# Fitting a minibinder to a helical face of gluconokinase

A histidine, lying on a helix beside a proline from a neighboring loop, marked one end of this site on gluconokinase from Stappiaceae. From there the surface ran past an exposed leucine to a glycine-rich loop. A 72-residue minibinder laid two helices against it. All structures and outcomes described here came from computation, and none from experiment.

Target sequence, possibly a single domain: MGVSGVGKSTVAEEVARRSGGIFVEADAFHPAQNIEAMSAGIPLNDDMRWHWLEALCLHVRSENCGSGESPVFIACSALKRKYRDFLRERLGPLFIIHLDGDRELILNRLQARKGHFMPPALLDSQIGDLEYPSQKEGACVRFDIAEPIDKIVSEAFSLIENEWREKPRHS

Starting binder: SKRRLERKLRALKADFRQFQREYRETYRQWMAIKEEGSYESKYLGYMTAYYRKVLRKVRRRIRRLERAVAAA

Computed backbone of the complex, before any changes:
């Protein structure tokens, strides 16, 4: 998890590939009206975010139904604790990988991307929404995005294998 | 093994029934909305359609797994 531009999708997709798991991009599950609002630079309200998270959870459950042995890796901002708690209620326990970095580094990365259309004010809104995950909330780890992406992926994969997979996933 | 496939089939059928219940509730909520153009009406319509996709997908997996059990 983290604000736009921290590399959530890159890290989640690569860890999923190494684990033999399923990658899910949460932004793909926004209702069309949410996409229209974000394209117009209008911030989403909580109801629009609940609808988004409901659709995401339905998809994840549909991919993991039955005896579900493949791990699912979700790239999702999930900036507020109440959004993360909503996901846990629907999906069960989560291991949170928090990608964090300085505003200027994130802004520079966003401005360098092809097809980038996110204004700085929207990034500042996301930073203002961010409630840092803590161990009291549940299993989490923080990575500084100033570190090379390959190191972040390797360390995240190792932590998941050592701390998450040692517990029964269906207990 | 055949027993492993049978356990997977039973779990998948249980999940199908849960998705069916959720679909019926979502559809009921959608039909109860009086303001057709509202955000909520459009969202519930989208979710109803997505539940139909999920139910079709899971049903195909159930039929495929039933054939695998019969062949084992």
């Amino acid at each position: 998890m983290g604000v736009s531009g921290v590399g959530k999708s890159t890290v989640a997709e690569e860890v999923a590939r190494r684990s033999g798991g399923i990658f899910v991009e949460a932004d793909a599950f926004h209702p069309a009206q949410n996409i229209e609002a974000m394209s117009a630079g209008i911030p989403l309200n909580d109801d629009m975010r609940w609808h988004w998270l409901e659709a995401l959870c339905l998809h994840v459950r549909s991919e993991n139904c039955g005896s579900g042995e493949s791990p699912v890796f979700i790239a999702c901002s999930a900036l507020k604790r109440k959004y993360r708690d909503f996901l846990r209620e629907r999906l069960g326990p989560l291991f949170i990988i928090h990608l964090d970095g300085d505003r200027e580094l994130i802004l520079n990365r966003l401005q360098a991307r092809k097809g980038h259309f996110m204004p700085p004010a929207l990034l500042d809104s996301q930073i203002g929404d961010l409630e840092y995950p803590s161990q009291k909330e549940g299993a989490c780890v923080r990575f500084d995005i100033a570190e090379p992406i390959d190191k972040i992926v390797s360390e995240a994969f190792s932590l998941i294998e050592n701390e998450w997979r040692e517990k029964p996933r269906h207990s | 093994s055949k027993r492993r496939l049978e356990r997977k089939l039973r779990a998948l059928k249980a999940d199908f029934r849960q998705f069916q219940r959720e679909y019926r509730e979502t559809y009921r909520q959608w039909m109860a909305i009086k303001e057709e153009g509202s955000y909520e009406s459009k969202y519930l319509g989208y979710m109803t359609a997505y539940y139909r996709k999920v139910l079709r997908k899971v049903r195909r997996r159930i039929r495929r797994l039933e054939r695998a059990v019969a062949a084992a």

Each variant carried three binder edits and was compared with the working design, the best one up to that point.

## The binder's second helix

Engineered into the starting design, arginine in place of Lys8, phenylalanine in place of Tyr43 and lysine in place of Arg61 left predicted binding about the same. Arg8 formed a salt bridge with the target's Glu69. Phe43 gave up a hydrogen bond to the backbone of target His51 but added contact with Glu54, while Lys61 moved its hydrogen bond from the backbone of target Cys65 to that of Ser62. These trades may have balanced, and the edits were not kept.

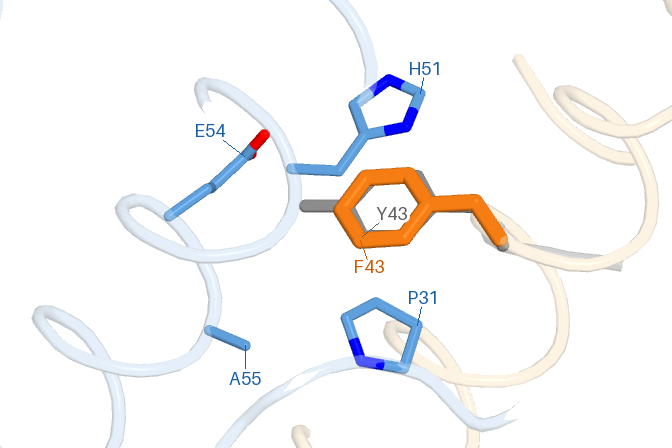
Phenylalanine in place of Tyr43, with the old side chain gray, the new one orange, and target Pro31, His51, Glu54 and Ala55 blue. Only one of the repeated predictions is pictured each time, with dashes for its possible hydrogen bonds; some don't hold up in repeat predictions, and the text doesn't count them.

Arginine in place of Lys8, phenylalanine in place of Tyr43 and leucine in place of Tyr50 rendered the binder far more potent in the prediction. Arg8 and Phe43 repeated their contacts. Leu50 surrendered the tyrosine's hydrogen bond to target His59 and settled against Ala55 and Leu58, a nonpolar patch suited to its side chain. The binder's unedited Tyr46 now met target Pro31 and Ala55 and hydrogen-bonded to the backbone of Phe29.

Comparison with the first variant pointed to Leu50, perhaps because a smaller side chain let the helix seat better, although position 61 also differed. This became the working design.

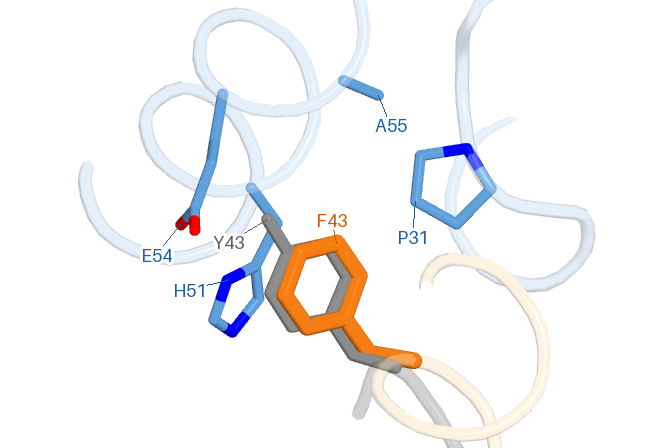
Phenylalanine in place of Tyr43, beside target Pro31, His51, Glu54 and Ala55.

## Around the target's Pro31 and His51

What leucine in place of Ala11, methionine in place of Asp15 and phenylalanine in place of Tyr46 did to predicted binding was weaken it greatly. Phe46 kept the ring contacts but had no hydroxyl for the backbone of target Phe29. Met15 lost the hydrogen bond to the backbone of target Gly66, and Leu11 only grazed that glycine. Nonpolar bulk apparently could not replace these polar anchors.

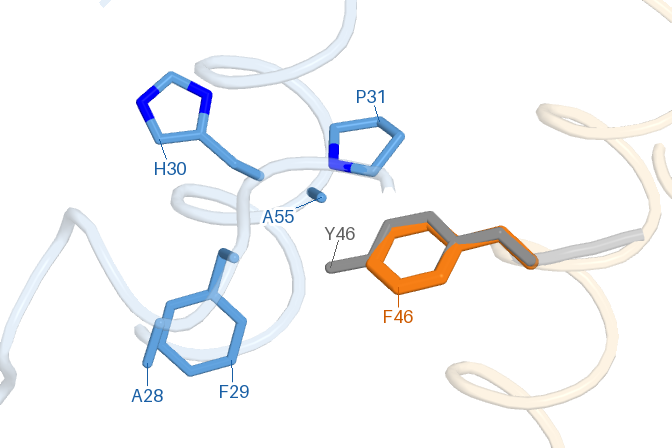
Phenylalanine in place of Tyr46, with target Ala28, Phe29, His30, Pro31 and Ala55.

The variant with arginine in place of Lys42, glutamate in place of Phe43 and methionine in place of Leu50 behaved as a weaker binder in the model. Arg42 and Glu43 gained hydrogen bonds to target Gln33 and His51, respectively. However, position 43 lost target Pro31 and Glu54, and Met50 left Ala55 and Leu58 for Phe29. The new bonds seemed not to repay the lost packing.

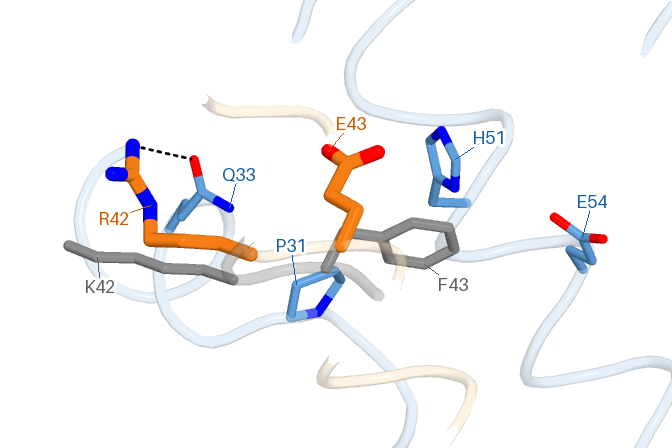
Glutamate in place of Phe43 and arginine in place of Lys42, near target Pro31, Gln33, His51 and Glu54.

With serine in place of Lys42, isoleucine in place of Tyr46 and asparagine in place of Lys57, the complex was expected to form less readily. Ser42 scarcely reached target Gln33, and Ile46 lost the Phe29 bond and most of its packing. Short, neutral Asn57 kept neither the hydrogen bond to target Ser62 nor the salt bridge with Glu63.

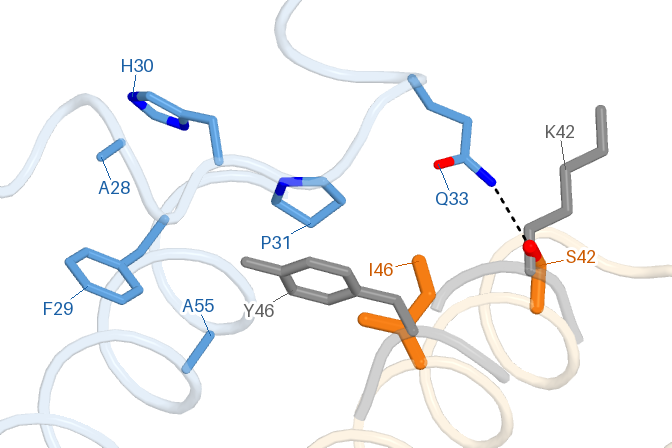
Isoleucine in place of Tyr46 and serine in place of Lys42, with target Ala28 through Pro31, Gln33 and Ala55.

Engineered into the working design, leucine in place of Arg8, tyrosine in place of Asp15 and valine in place of Phe43 sharply loosened predicted binding. The salt bridge to target Glu69 and the hydrogen bond to Gly66 disappeared, and binder Ala11 and Leu12 also lost touch with that glycine. Val43 still met target Pro31 and His51 but fell short of Glu54.

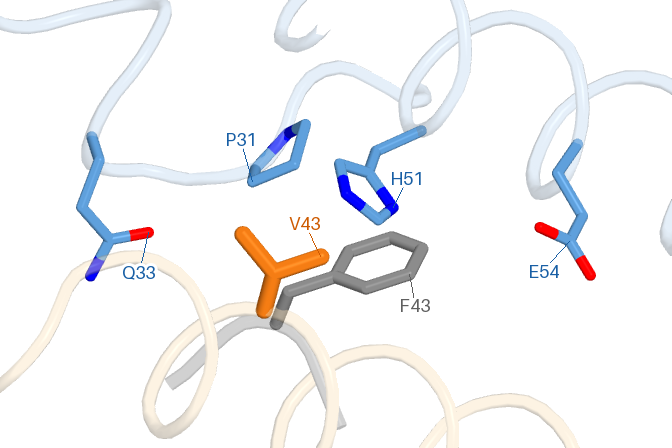
Valine in place of Phe43, near target Pro31, Gln33, His51 and Glu54.

Leucine in place of Lys42, threonine in place of Phe43 and asparagine in place of Val54 rendered the binder far less potent, as modelled. No reliable bound arrangement emerged, so the new contacts were unknown. Plausibly, polar side chains were poor substitutes for groups that had covered target Pro31 and Leu58.

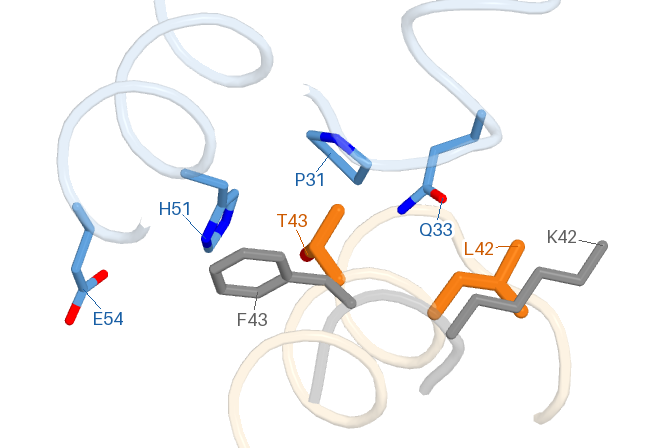
Threonine in place of Phe43 and leucine in place of Lys42, with target Pro31, Gln33, His51 and Glu54.

What alanine in place of Tyr39, leucine in place of Phe43 and arginine in place of Lys57 did to computed binding was weaken it severely. Tyr39 had rested against target Gln33, Met48 and His51 and hydrogen-bonded to Asn34, and alanine held none of them. Leu43 traded target Glu54 for Gln33, Arg57 retained the lysine's polar contacts, and Arg8 lost its salt bridge. The missing tyrosine looked the likeliest cause.

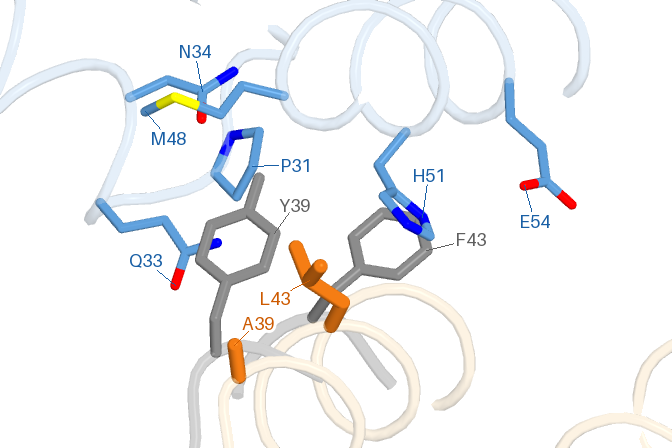
Leucine in place of Phe43 and alanine in place of Tyr39, among target Pro31, Gln33, Asn34, Met48, His51 and Glu54.

The variant with leucine in place of Tyr39, asparagine in place of Met47 and tryptophan in place of Leu50 was predicted to be a much poorer binder. It could not be placed confidently on the target. Met47 had spanned target Glu54, Ala55 and Leu58, so a short polar residue there, near a bulky tryptophan, may have spoiled the central fit.

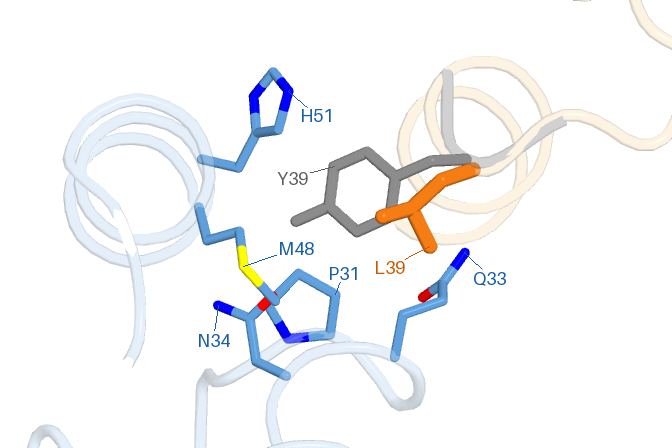
Leucine in place of Tyr39, laid onto the earlier design's pose, with target Pro31, Gln33, Asn34, Met48 and His51.

## The two ends of the interface

With asparagine in place of Ser38, histidine in place of Lys42 and lysine in place of Arg61, the complex was expected to form more readily. Asn38 brushed target Gln33, and His42 leaned against it as the lysine had. Lys61 kept a hydrogen bond to the backbone of target Ser62 but lost the one to Cys65. The contacts did not explain the gain. All three edits passed into the working design.

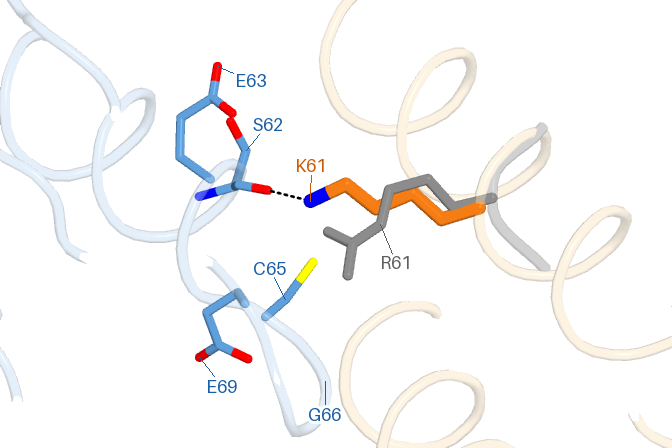
Lysine in place of binder Arg61, near target Ser62, Glu63, Cys65, Gly66 and Glu69.

Engineered into this new working design, lysine in place of Arg8, arginine in place of Leu12 and leucine in place of Tyr46 greatly loosened predicted binding. Position 8 made only glancing contact before and after. Arg12 lost target Gly66, while Leu46 kept Pro31 but lost Ala55 and the Phe29 bond. Every replacement of Tyr46 had removed that bond and accompanied a decline, suggesting that the hydroxyl mattered.

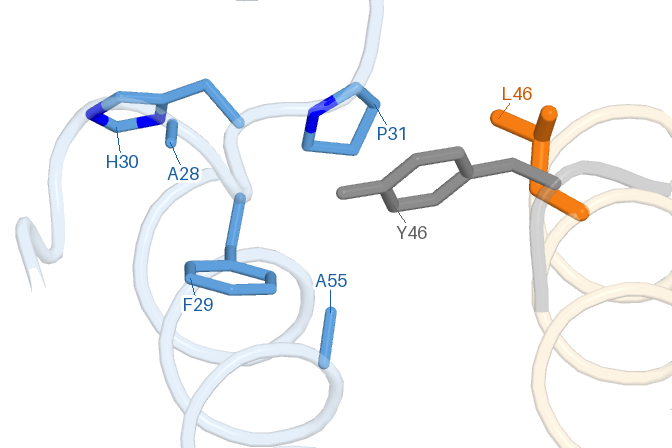
Leucine in place of Tyr46, with target Ala28, Phe29, His30, Pro31 and Ala55.

Tryptophan in place of Tyr39, aspartate in place of Glu40 and phenylalanine in place of Tyr51 rendered the binder far less potent in the prediction. Trp39 preserved the packing but not the hydrogen bond to target Asn34. Asp40, one carbon shorter than glutamate, no longer bonded to target His51, while Phe51 still met target Leu58. The loss therefore seemed to lie in the polar contacts.

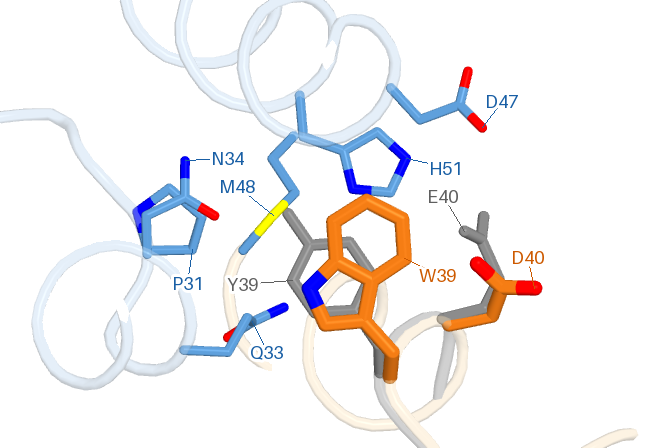
Tryptophan in place of Tyr39 and aspartate in place of Glu40, with target Pro31, Gln33, Asn34, Asp47, Met48 and His51.

What asparagine in place of Leu12, aspartate in place of Glu22 and tyrosine in place of Phe43 did to modelled binding was weaken it. Asn12 lost target Gly66, and the shorter Asp22 could not sustain the salt bridge with target Arg61. Tyr43 regained its bond to the backbone of target His51 at the expense of Glu54, but its own effect could not be separated from the others.

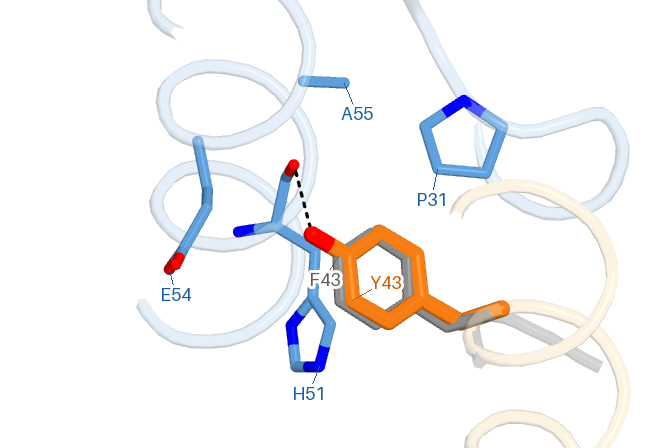
Tyrosine in place of Phe43, beside target Pro31, His51, Glu54 and Ala55.

## Around the target's Leu58

The variant with tyrosine in place of Phe19, tryptophan in place of Tyr39 and proline in place of Met47 behaved as a far weaker binder in the model. No trustworthy complex was obtained. Proline lacks the backbone hydrogen that a helix needs, so it may have distorted the binder just where methionine had covered target Leu58.

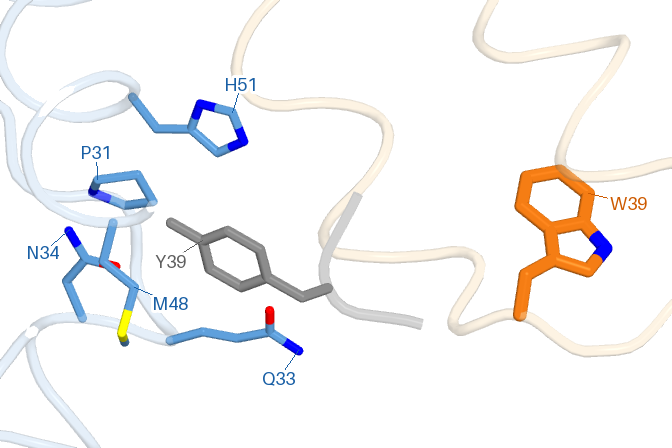
Tryptophan in place of Tyr39, laid onto the earlier design's pose, with target Pro31, Gln33, Asn34, Met48 and His51.

With tryptophan in place of Phe19, valine in place of Leu50 and isoleucine in place of Val54, the complex was expected to form far less readily. Trp19 added contact with target Cys65, and Ile54 kept target Leu58 and Ser62, but Val50 lost Ala55 and hardly reached Leu58. Binder Leu12, Lys57 and Lys61 also lost contacts. The larger side chains may have propped the helices away while valine left a gap.

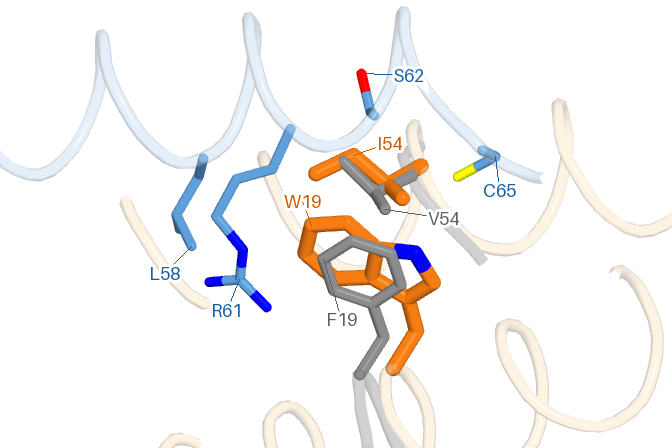
Tryptophan in place of Phe19 and isoleucine in place of Val54, against target Leu58, Arg61, Ser62 and Cys65.

Engineered into the working design, glutamate in place of Gln18, arginine in place of Glu22 and phenylalanine in place of Leu50 sharply loosened predicted binding. The bound position was too uncertain to read contacts from. Arg22 put a positive charge where glutamate had paired with target Arg61, and the ring at position 50 may have been too bulky.

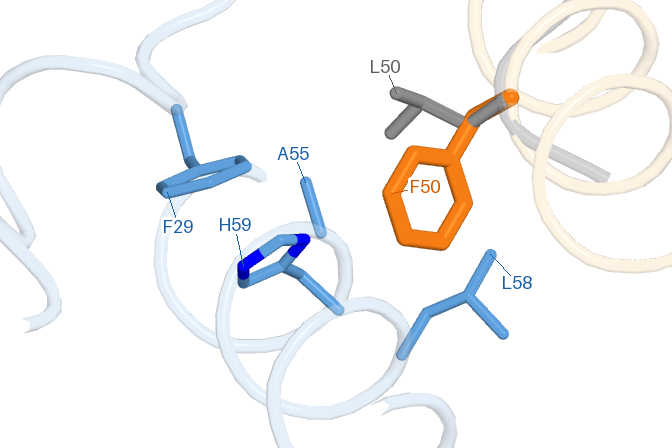
Phenylalanine in place of Leu50, laid onto the earlier design's pose, with target Phe29, Ala55, Leu58 and His59.

## What the target wanted

The best design overall carried Arg8, Asn38, His42, Phe43, Leu50 and Lys61. It had a confidently modelled interface and was predicted to bind far better than the starting design.

Final binder: SKRRLERRLRALKADFRQFQREYRETYRQWMAIKEEGNYESHFLGYMTALYRKVLRKVRRKIRRLERAVAAA

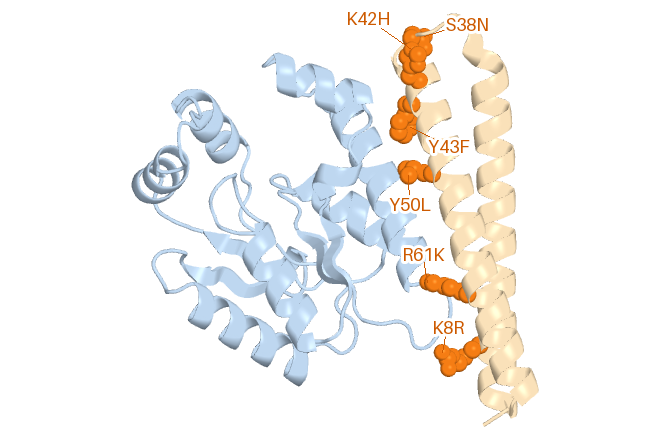
The whole final complex, with the target pale blue, the binder pale orange and the side chains that differ from the start as orange spheres.

Because edits came in groups, the preferences at single positions remained inferences. The predictions favored a closely fitted nonpolar center, with binder Phe19, Met47, Leu50, Tyr51 and Val54 surrounding target Leu58. At position 50, leucine fared better than smaller, longer or aromatic alternatives. Near target Pro31 and His51 they favored rings: phenylalanine at 43, and tyrosines at 39 and 46, able to hydrogen-bond to target Asn34 and the backbone of Phe29.

At the rim, they favored polar side chains with the right reach and charge: binder Glu40 for target His51, Glu22 for target Arg61, and Lys57 for target Ser62 and Glu63. Binder Leu12 and Asp15 held the target's loop at Cys65 and Gly66. The predictions argued against shortening the glutamates, stripping the hydroxyls from Tyr39 or Tyr46, and putting polar residues, extra bulk or proline into the center.